Single edits to a minibinder against a DUF2190 domain-containing protein

An arginine in a loop, lying near a short run of isoleucines, marked the site on the target, a DUF2190 domain-containing protein from Enterobacterales. All structures and binding changes described here were computed from modelled interfaces, and none was measured.

Target sequence: MNIPVLTTAHKVEAVVLPRQLVTHGTVTDEIVPAADGSKLIIGVTTIIGSAIGEAADVIRYGLAPVKYGADITAGQPLTADAEGRAVPAAAGNFYIGFAEYAGAEDDLGSVWIAPGQLAAAAAGG

Starting sequence of the 67-residue binder: SKTPMEELLEQLENSPLEEVEELIKEYEQNIHNFPLGKGSRGKEYNEVETKILKIYEKKKKKAEEES

The predicted pose of the binder on its target:
Amino acid sequence: MNIPVLTTAHKVEAVVLPRQLVTHGTVTDEIVPAADGSKLIIGVTTIIGSAIGEAADVIRYGLAPVKYGADITAGQPLTADAEGRAVPAAAGNFYIGFAEYAGAEDDLGSVWIAPGQLAAAAAGG
Amino acid sequence: SKTPMEELLEQLENSPLEEVEELIKEYEQNIHNFPLGKGSRGKEYNEVETKILKIYEKKKKKAEEES
């Protein structure tokens, strides 16, 4: 089930795709696709993507549909792959939230948006 | 009978651009009302949203050609 609660509009600095994870761009209020878990992921785009210079709607809170980039199990913290798809977060990653249901790569999945960051891996192992 | 998603796709095909844009906005705001059938079907949802986008782009292109 997907229930967007808070949606905000942002001018895009790069093309954003439907159902894609996004992060802050270089200009206040602007966004780019998220490409990994190295910085805060701020939300998920809607069914409509956007070209450069246009605005995109971003789901910031709620249960958001998101394209999965790997096999996902329910409850996994999710971060971005290089294409802005949701994948399991690794140690130290920022995550957008937790998978609401299981799915496979390229499925339309669901994330309960609750941004955070996983603890870093212990040094030396 | 037709599922809500099948009804939406038919409406999109048969509507002018302005109505298509409003239908897509309503879909996005009420996505939980458009189940595809039994159980979670993430691949099926992705395929249907691709169809929605193809219809929308076709309507946009037609409108641009007529203006």
């Amino acid at each position: 089930m997907n229930i967007p609660v808070l949606t905000t509009a942002h001018k895009v600095e790069a093309v954003v795709l439907p159902r894609q994870l996004v992060t802050h761009g270089t200009v206040t209020d602007e966004i780019v696709p998220a490409a990994d878990g190295s910085k805060l992921i701020i939300g998920v785009t809607t069914i409509i993507g956007s070209a450069i210079g246009e605005a995109a709607d971003v789901i910031r809170y709620g249960l958001a549909p998101v394209k999965y980039g790997a096999d996902i199990t329910a409850g996994q913290p999710l971060t971005a792959d290089a294409e802005g798809r949701a994948v399991p977060a690794a140690a130290g990653n920022f995550y957008i939230g937790f998978a609401e249901y299981a799915g496979a790569e390229d499925d339309l999945g669901s994330v309960w948006i609750a941004p955070g960051q996983l603890a870093a891996a212990a040094a030396g192992g | 009978s037709k599922t809500p998603m099948e009804e939406l796709l038919e409406q999109l095909e048969n509507s002018p651009l302005e109505e298509v844009e409003e239908l897509i906005k309503e879909y996005e705001q009420n996505i939980h009302n458009f189940p595809l059938g039994k159980g979670s079907r993430g691949k099926e949802y992705n395929e249907v949203e691709t169809k929605i986008l193809k219809i929308y782009e076709k309507k946009k292109k037609k409108a641009e050609e007529e203006s």

That arginine, target R19, formed salt bridges with E28 in the binder's second helix and E49 in its third. Binder Y27, I52 and L53 packed against target I47, and binder I24 and Y56 against target I48. The third helix also met the target strand carrying D106, D107 and L108. Each mutant was compared with the parent sequence, meaning the best design at that point.

Mutant 1. H32→R was predicted to boost binding. The histidine, in the second helix, had only grazed target M1 and N2. The arginine packed against target I59, while the binder shifted and its I31 left target N2. A longer, flexible, positively charged side chain probably suited this strand surface better. The mutant became the parent sequence.

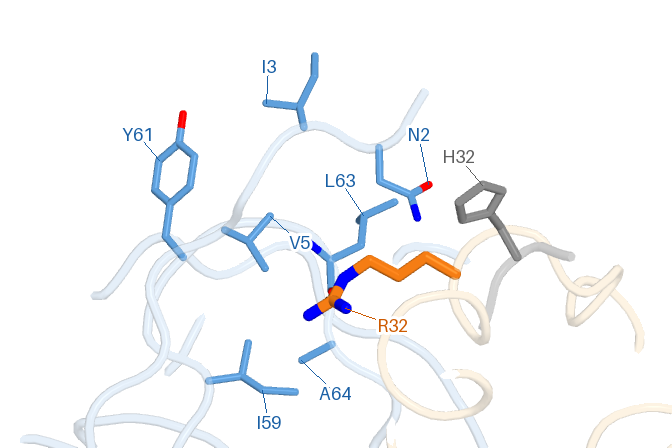
Close-up of H32→R near target N2, V5, I59, Y61 and L63, with the old side chain in gray, the new one in orange and target residues in blue. Each close-up shows one of several predicted models, with close polar atoms joined by dashes; the description keeps to bonds found in a majority of the models.

Mutant 2. With E28→A, computed binding went down sharply. The glutamate, in the second helix, had paired with target R19, packed on target T46 and hydrogen-bonded to the backbone of target I47. Alanine has neither the charge nor the reach for those polar interactions, which likely explained why no reliable binding pose emerged. The edit was discarded.

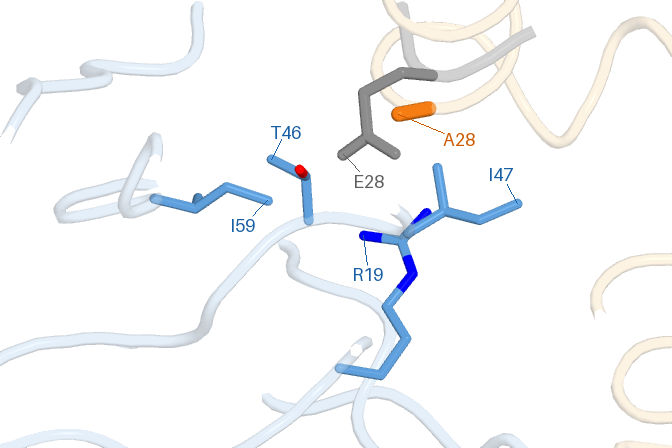
Close-up of E28→A with target R19, T46, I47 and I59.

Mutant 3. E49→T was strongly disfavored by the calculation. This glutamate, in the third helix, had formed a salt bridge with target R19 and rested against target I47. The mutant could not be placed on the target with confidence, suggesting that a short, neutral hydroxyl side chain was no substitute for the carboxylate. E49 was retained.

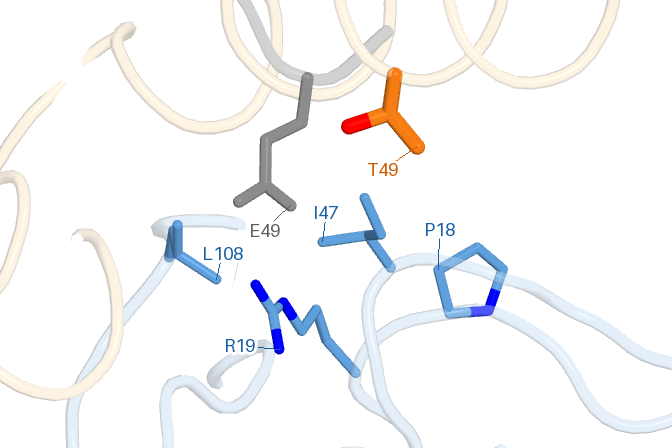
Close-up of E49→T with target P18, R19, I47 and L108.

Mutant 4. Predicted affinity fell with K43→M. The lysine, in the third helix, had been linked to target D107 by a backbone hydrogen bond, whereas methionine made no stable contact. The binder also shifted, breaking the backbone hydrogen bond between its G42 and target L108. Methionine is similar in length but uncharged, so attraction to the aspartate may have helped hold this end of the helix. K43 stayed.

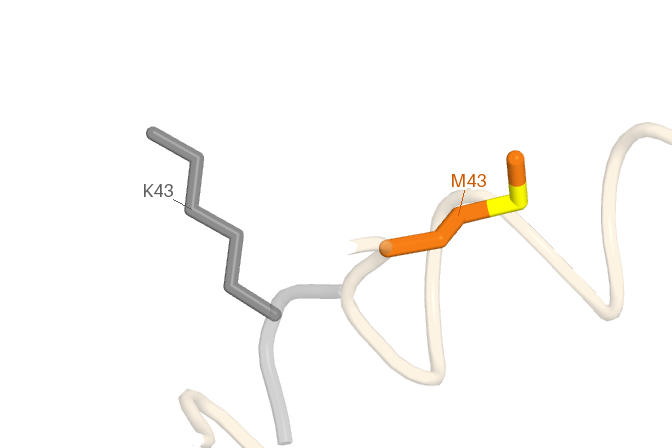
Close-up of K43→M, with the old binder laid onto the new pose and no target residue near enough to be drawn.

Mutant 5. L36→D was predicted to be deleterious. The leucine, in the loop between the second and third helices, had brushed target Y101 and L108, and the aspartate made no lasting contact. A negative charge may have been unwelcome near this nonpolar patch and the target's acidic D106 and D107. The edit was dropped.

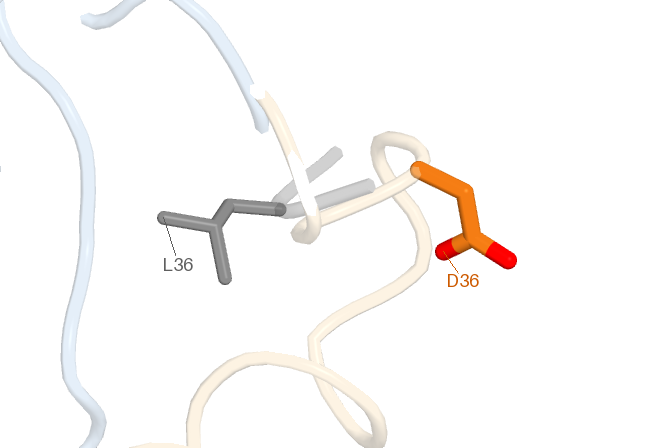
Close-up of L36→D, with the old binder laid onto the new pose and no target residue in drawing range.

Mutant 6. L36→Q was predicted to be neutral. Glutamine likewise gave up the leucine's faint contacts with target Y101 and L108. Those contacts therefore seemed dispensable, and the aspartate's penalty more likely came from its charge or shorter shape. The parent sequence kept L36.

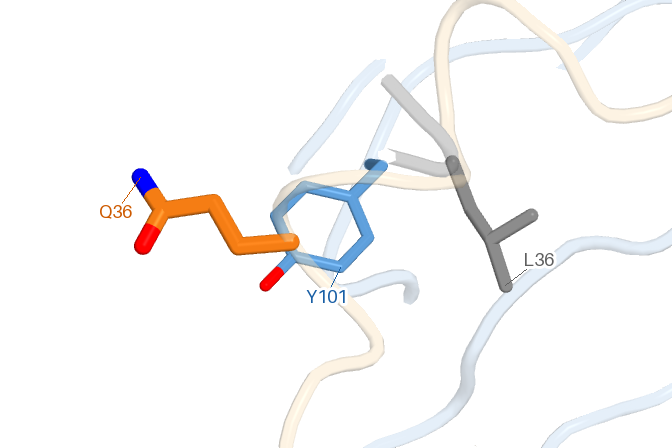
Close-up of L36→Q beside target Y101, with the old binder laid onto the new pose.

Mutant 7. R32→K left computed binding about the same. Where arginine had packed against target I59, lysine only skimmed target I59, L63 and P65. Close packing thus appeared less important here than the length, flexibility and positive charge that the two residues share. R32 remained.

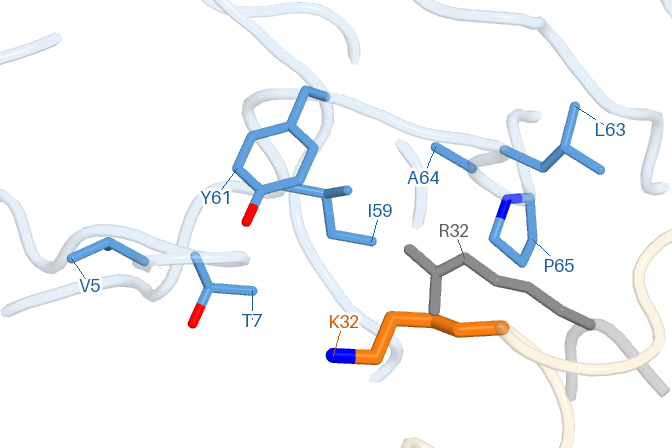
Close-up of R32→K with target V5, I59, Y61, L63 and P65.

Mutant 8. E49→L was predicted to diminish binding severely. Leucine could in principle have replaced the glutamate's packing on target I47, but not its salt bridge with target R19, and the model found no dependable pose. As with threonine, the missing negative charge was the likeliest cause. The edit was rejected.

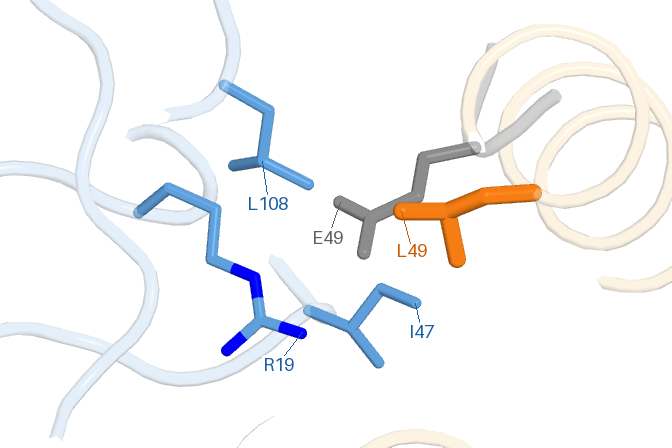
Close-up of E49→L with target R19, I47 and L108.

Mutant 9. Computed binding went up with F34→M. The phenylalanine, in the binder's loop, had made no consistent contact with the target, and methionine came only into glancing contact with target Y101. A more flexible side chain may have let the loop settle, but the contacts did not explain the gain. The edit joined R32 in the parent sequence.

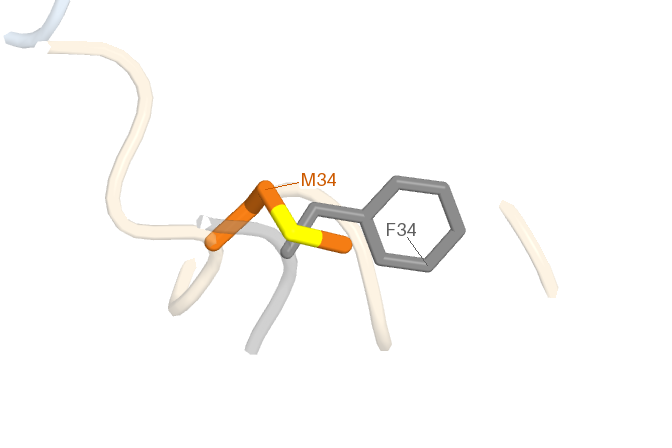
Close-up of F34→M, with no target residue close enough to be shown.

Mutant 10. K43→R was neither favored nor disfavored by the calculation. In this parent sequence the lysine only grazed target D107, while the arginine formed a salt bridge with it. The added bridge brought no evident benefit, perhaps because either residue already supplied a positive charge near the aspartate. The lysine was kept.

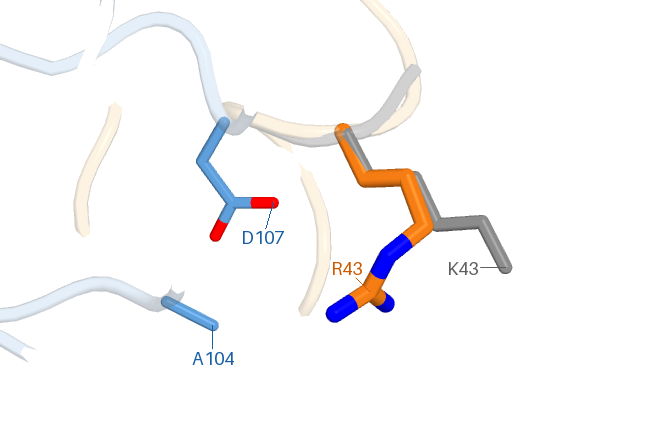
Close-up of K43→R with target A104 and D107.

Mutant 11. Predicted affinity fell steeply with E28→I, and the position of the binder became uncertain. Isoleucine offered more bulk than alanine for packing on target T46, but it could neither pair with target R19 nor accept a hydrogen bond from the target's I47 backbone. Both replacements pointed to a need for the carboxylate itself. E28 was retained.

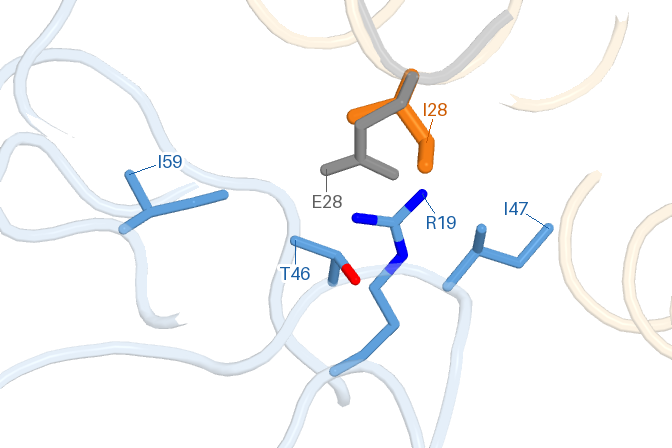
Close-up of E28→I, laid onto the earlier design's pose, with target R19, T46, I47 and I59.

Mutant 12. K43→T was disfavored by the calculation. Threonine replaced the lysine's light contact with target D107 by a hydrogen bond, and binder L36 gained packing on target P65, so the new contacts did not account for the decline. The pattern across variants suggested that charge mattered more, since both neutral residues fared worse than lysine or arginine. The edit was not carried forward.

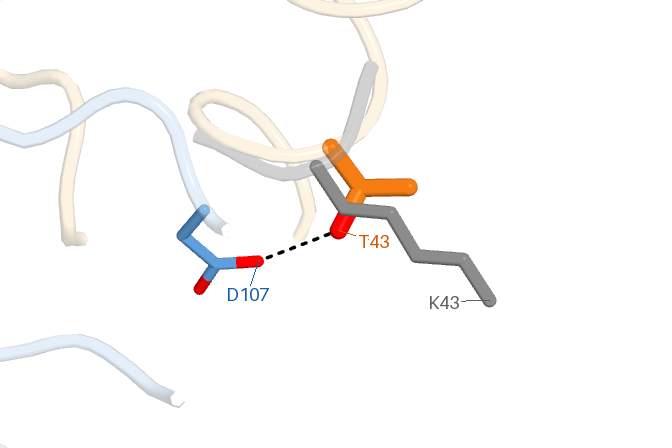
Close-up of K43→T with target D107.

Mutant 13. N46→A was predicted to be beneficial. This asparagine in the third helix had hydrogen-bonded to the backbone of target D106 in the starting design, but now only brushed target K67, D106 and L108. Alanine packed against target D107. Removing a poorly paired amide may have allowed a closer fit, and alanine also tends to stabilize helices. The parent sequence now carried R32, M34 and A46.

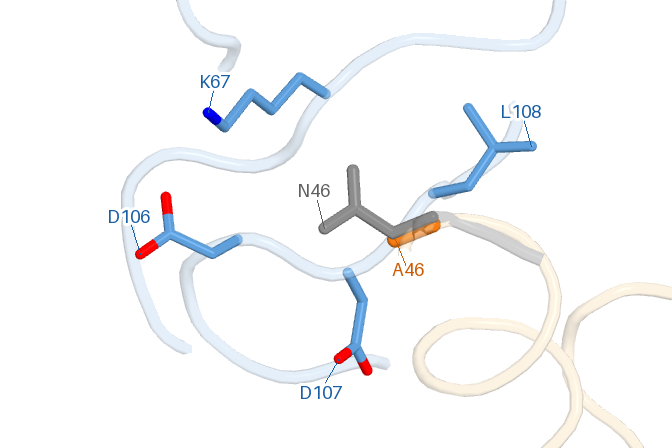
Close-up of N46→A with target K67, D106, D107 and L108.

Mutant 14. With E49→I, computed binding went far down. No trustworthy pose remained once the glutamate that had engaged target R19 and I47 was gone. Threonine, leucine and isoleucine differ in shape and polarity, but all lack a charge, which strengthened the inference that this position needed the salt bridge. The edit was discarded.

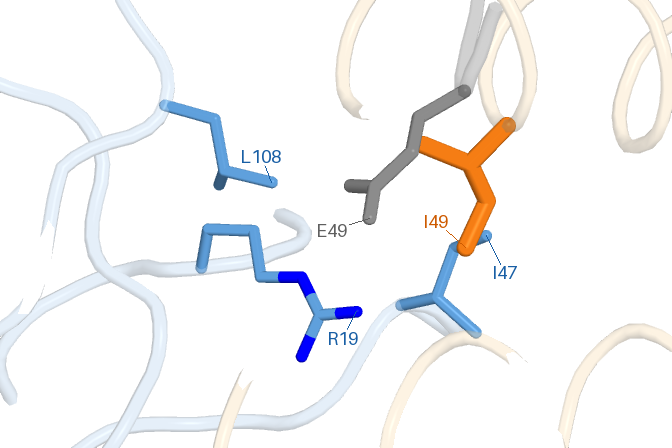
Close-up of E49→I, laid onto the earlier design's pose, with target R19, I47 and L108.

Mutant 15. E44→R made little difference to predicted affinity. Neither side chain at this third-helix position held a contact with the target, although binder L36 picked up packing on target G109. The charge reversal was probably tolerated because it lay outside the interface. The parent sequence was unchanged.

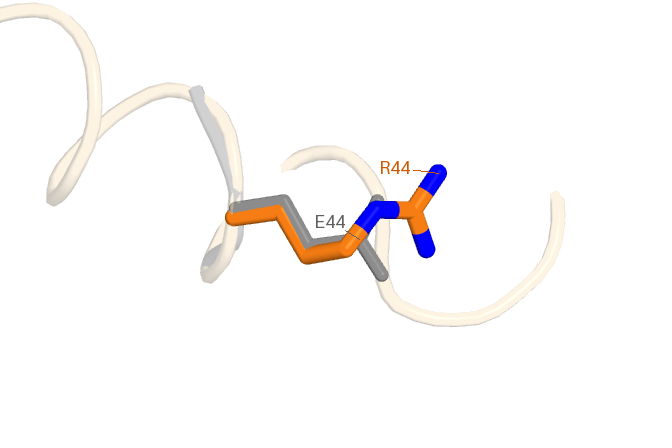
Close-up of E44→R, with no target residue near enough to appear.

Mutant 16. K43→R, now tested alongside A46, was predicted to be neutral. The lysine had lightly touched target D107, and the arginine did no more than skim target D106 and D107, while binder L36 gained contact with target G109. Arginine had thus matched lysine with or without a salt bridge, consistent with a general attraction to this acidic stretch. K43 stayed.

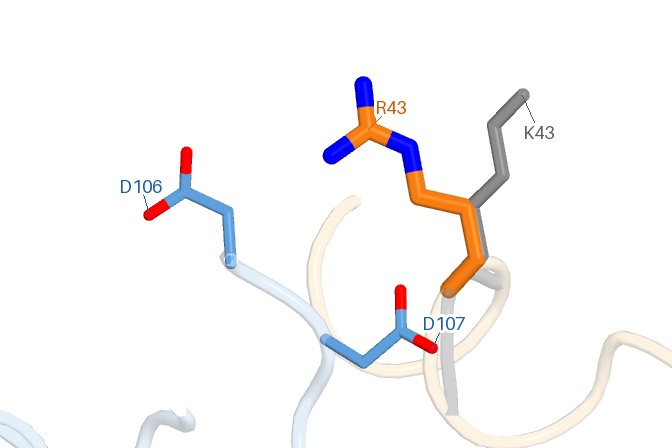
Close-up of K43→R with target D106 and D107.

Mutant 17. Computed binding held roughly steady with L53→V. The leucine, in the third helix, had packed against target P18 and I47, which the shorter valine only just reached. Binder Y27 and I52 also covered target I47 and may have made the looser fit tolerable. L53 was kept.

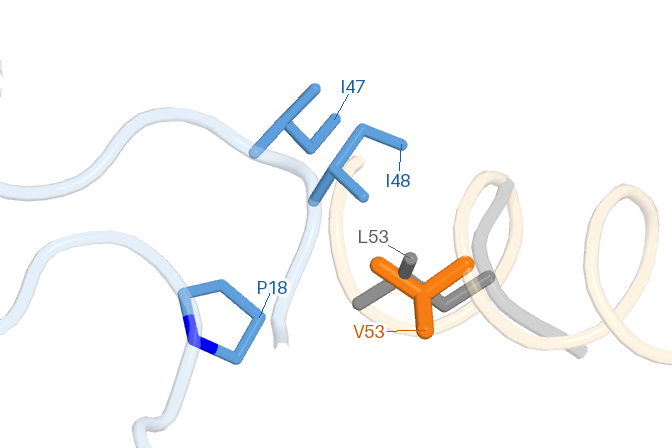
Close-up of L53→V with target P18, I47 and I48.

Mutant 18. R32→Y was predicted to diminish binding greatly. In this parent sequence the arginine packed on target V5, I59 and P65 and hydrogen-bonded to the backbone of target Y61 and L63. Tyrosine kept the packing but lost the hydrogen bonds, and new contacts from binder L36 and Y45 did not compensate. Lysine had earlier been tolerated without those bonds, so the lost positive charge or the rigid ring probably contributed. The edit was rejected.

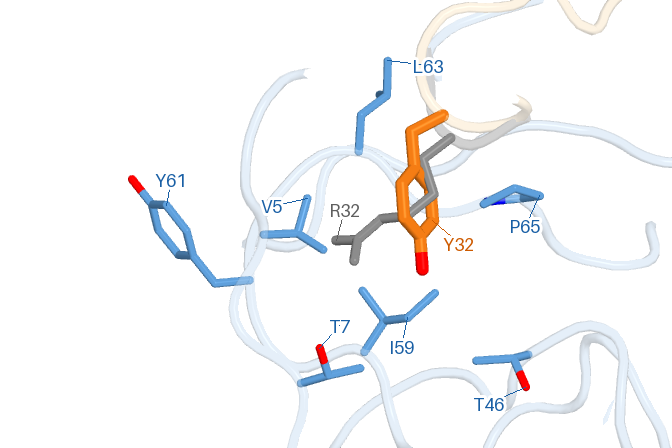
Close-up of R32→Y with target V5, I59, Y61, L63 and P65.

The best design overall was mutant 13, carrying H32→R/F34→M/N46→A. Its predicted binding was far better than that of the starting design, and its interface was modelled with confidence.

Final sequence: SKTPMEELLEQLENSPLEEVEELIKEYEQNIRNMPLGKGSRGKEYAEVETKILKIYEKKKKKAEEES

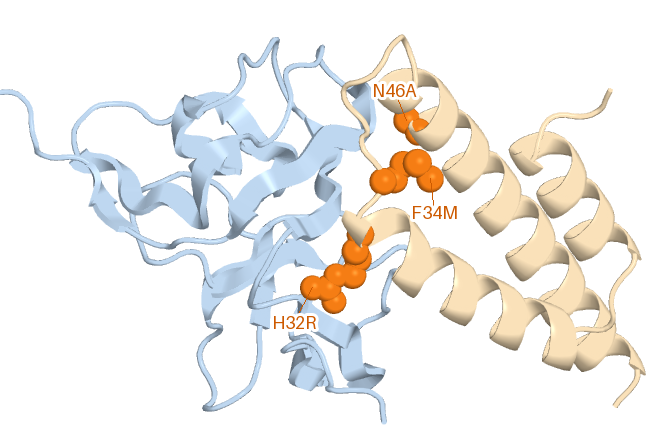
The whole final complex, with the target in pale blue, the binder in pale orange and the side chains that differ from the start as orange spheres.

Taken together, the predictions favored glutamates at binder positions 28 and 49, both paired with target R19, and strongly disfavored every uncharged replacement tried there. Beside them, binder I24, Y27, I52, L53 and Y56 covered target P18, I47 and I48 with nonpolar surface, while binder I31 packed on target P65 and L108 and binder G42 bonded to the L108 backbone. Of these, only position 53 was varied, and it tolerated valine.

At binder position 32 the predictions favored a long, flexible, positive side chain, arginine or lysine, over the rings of histidine and tyrosine. They also favored a positive charge at 43 and a small alanine at 46, both near target D107, and methionine over phenylalanine at 34, for reasons that remained unclear. The edits to avoid, according to the calculation, were those that removed either glutamate facing target R19, placed an aromatic ring at 32, neutralized 43 or put an aspartate at 36.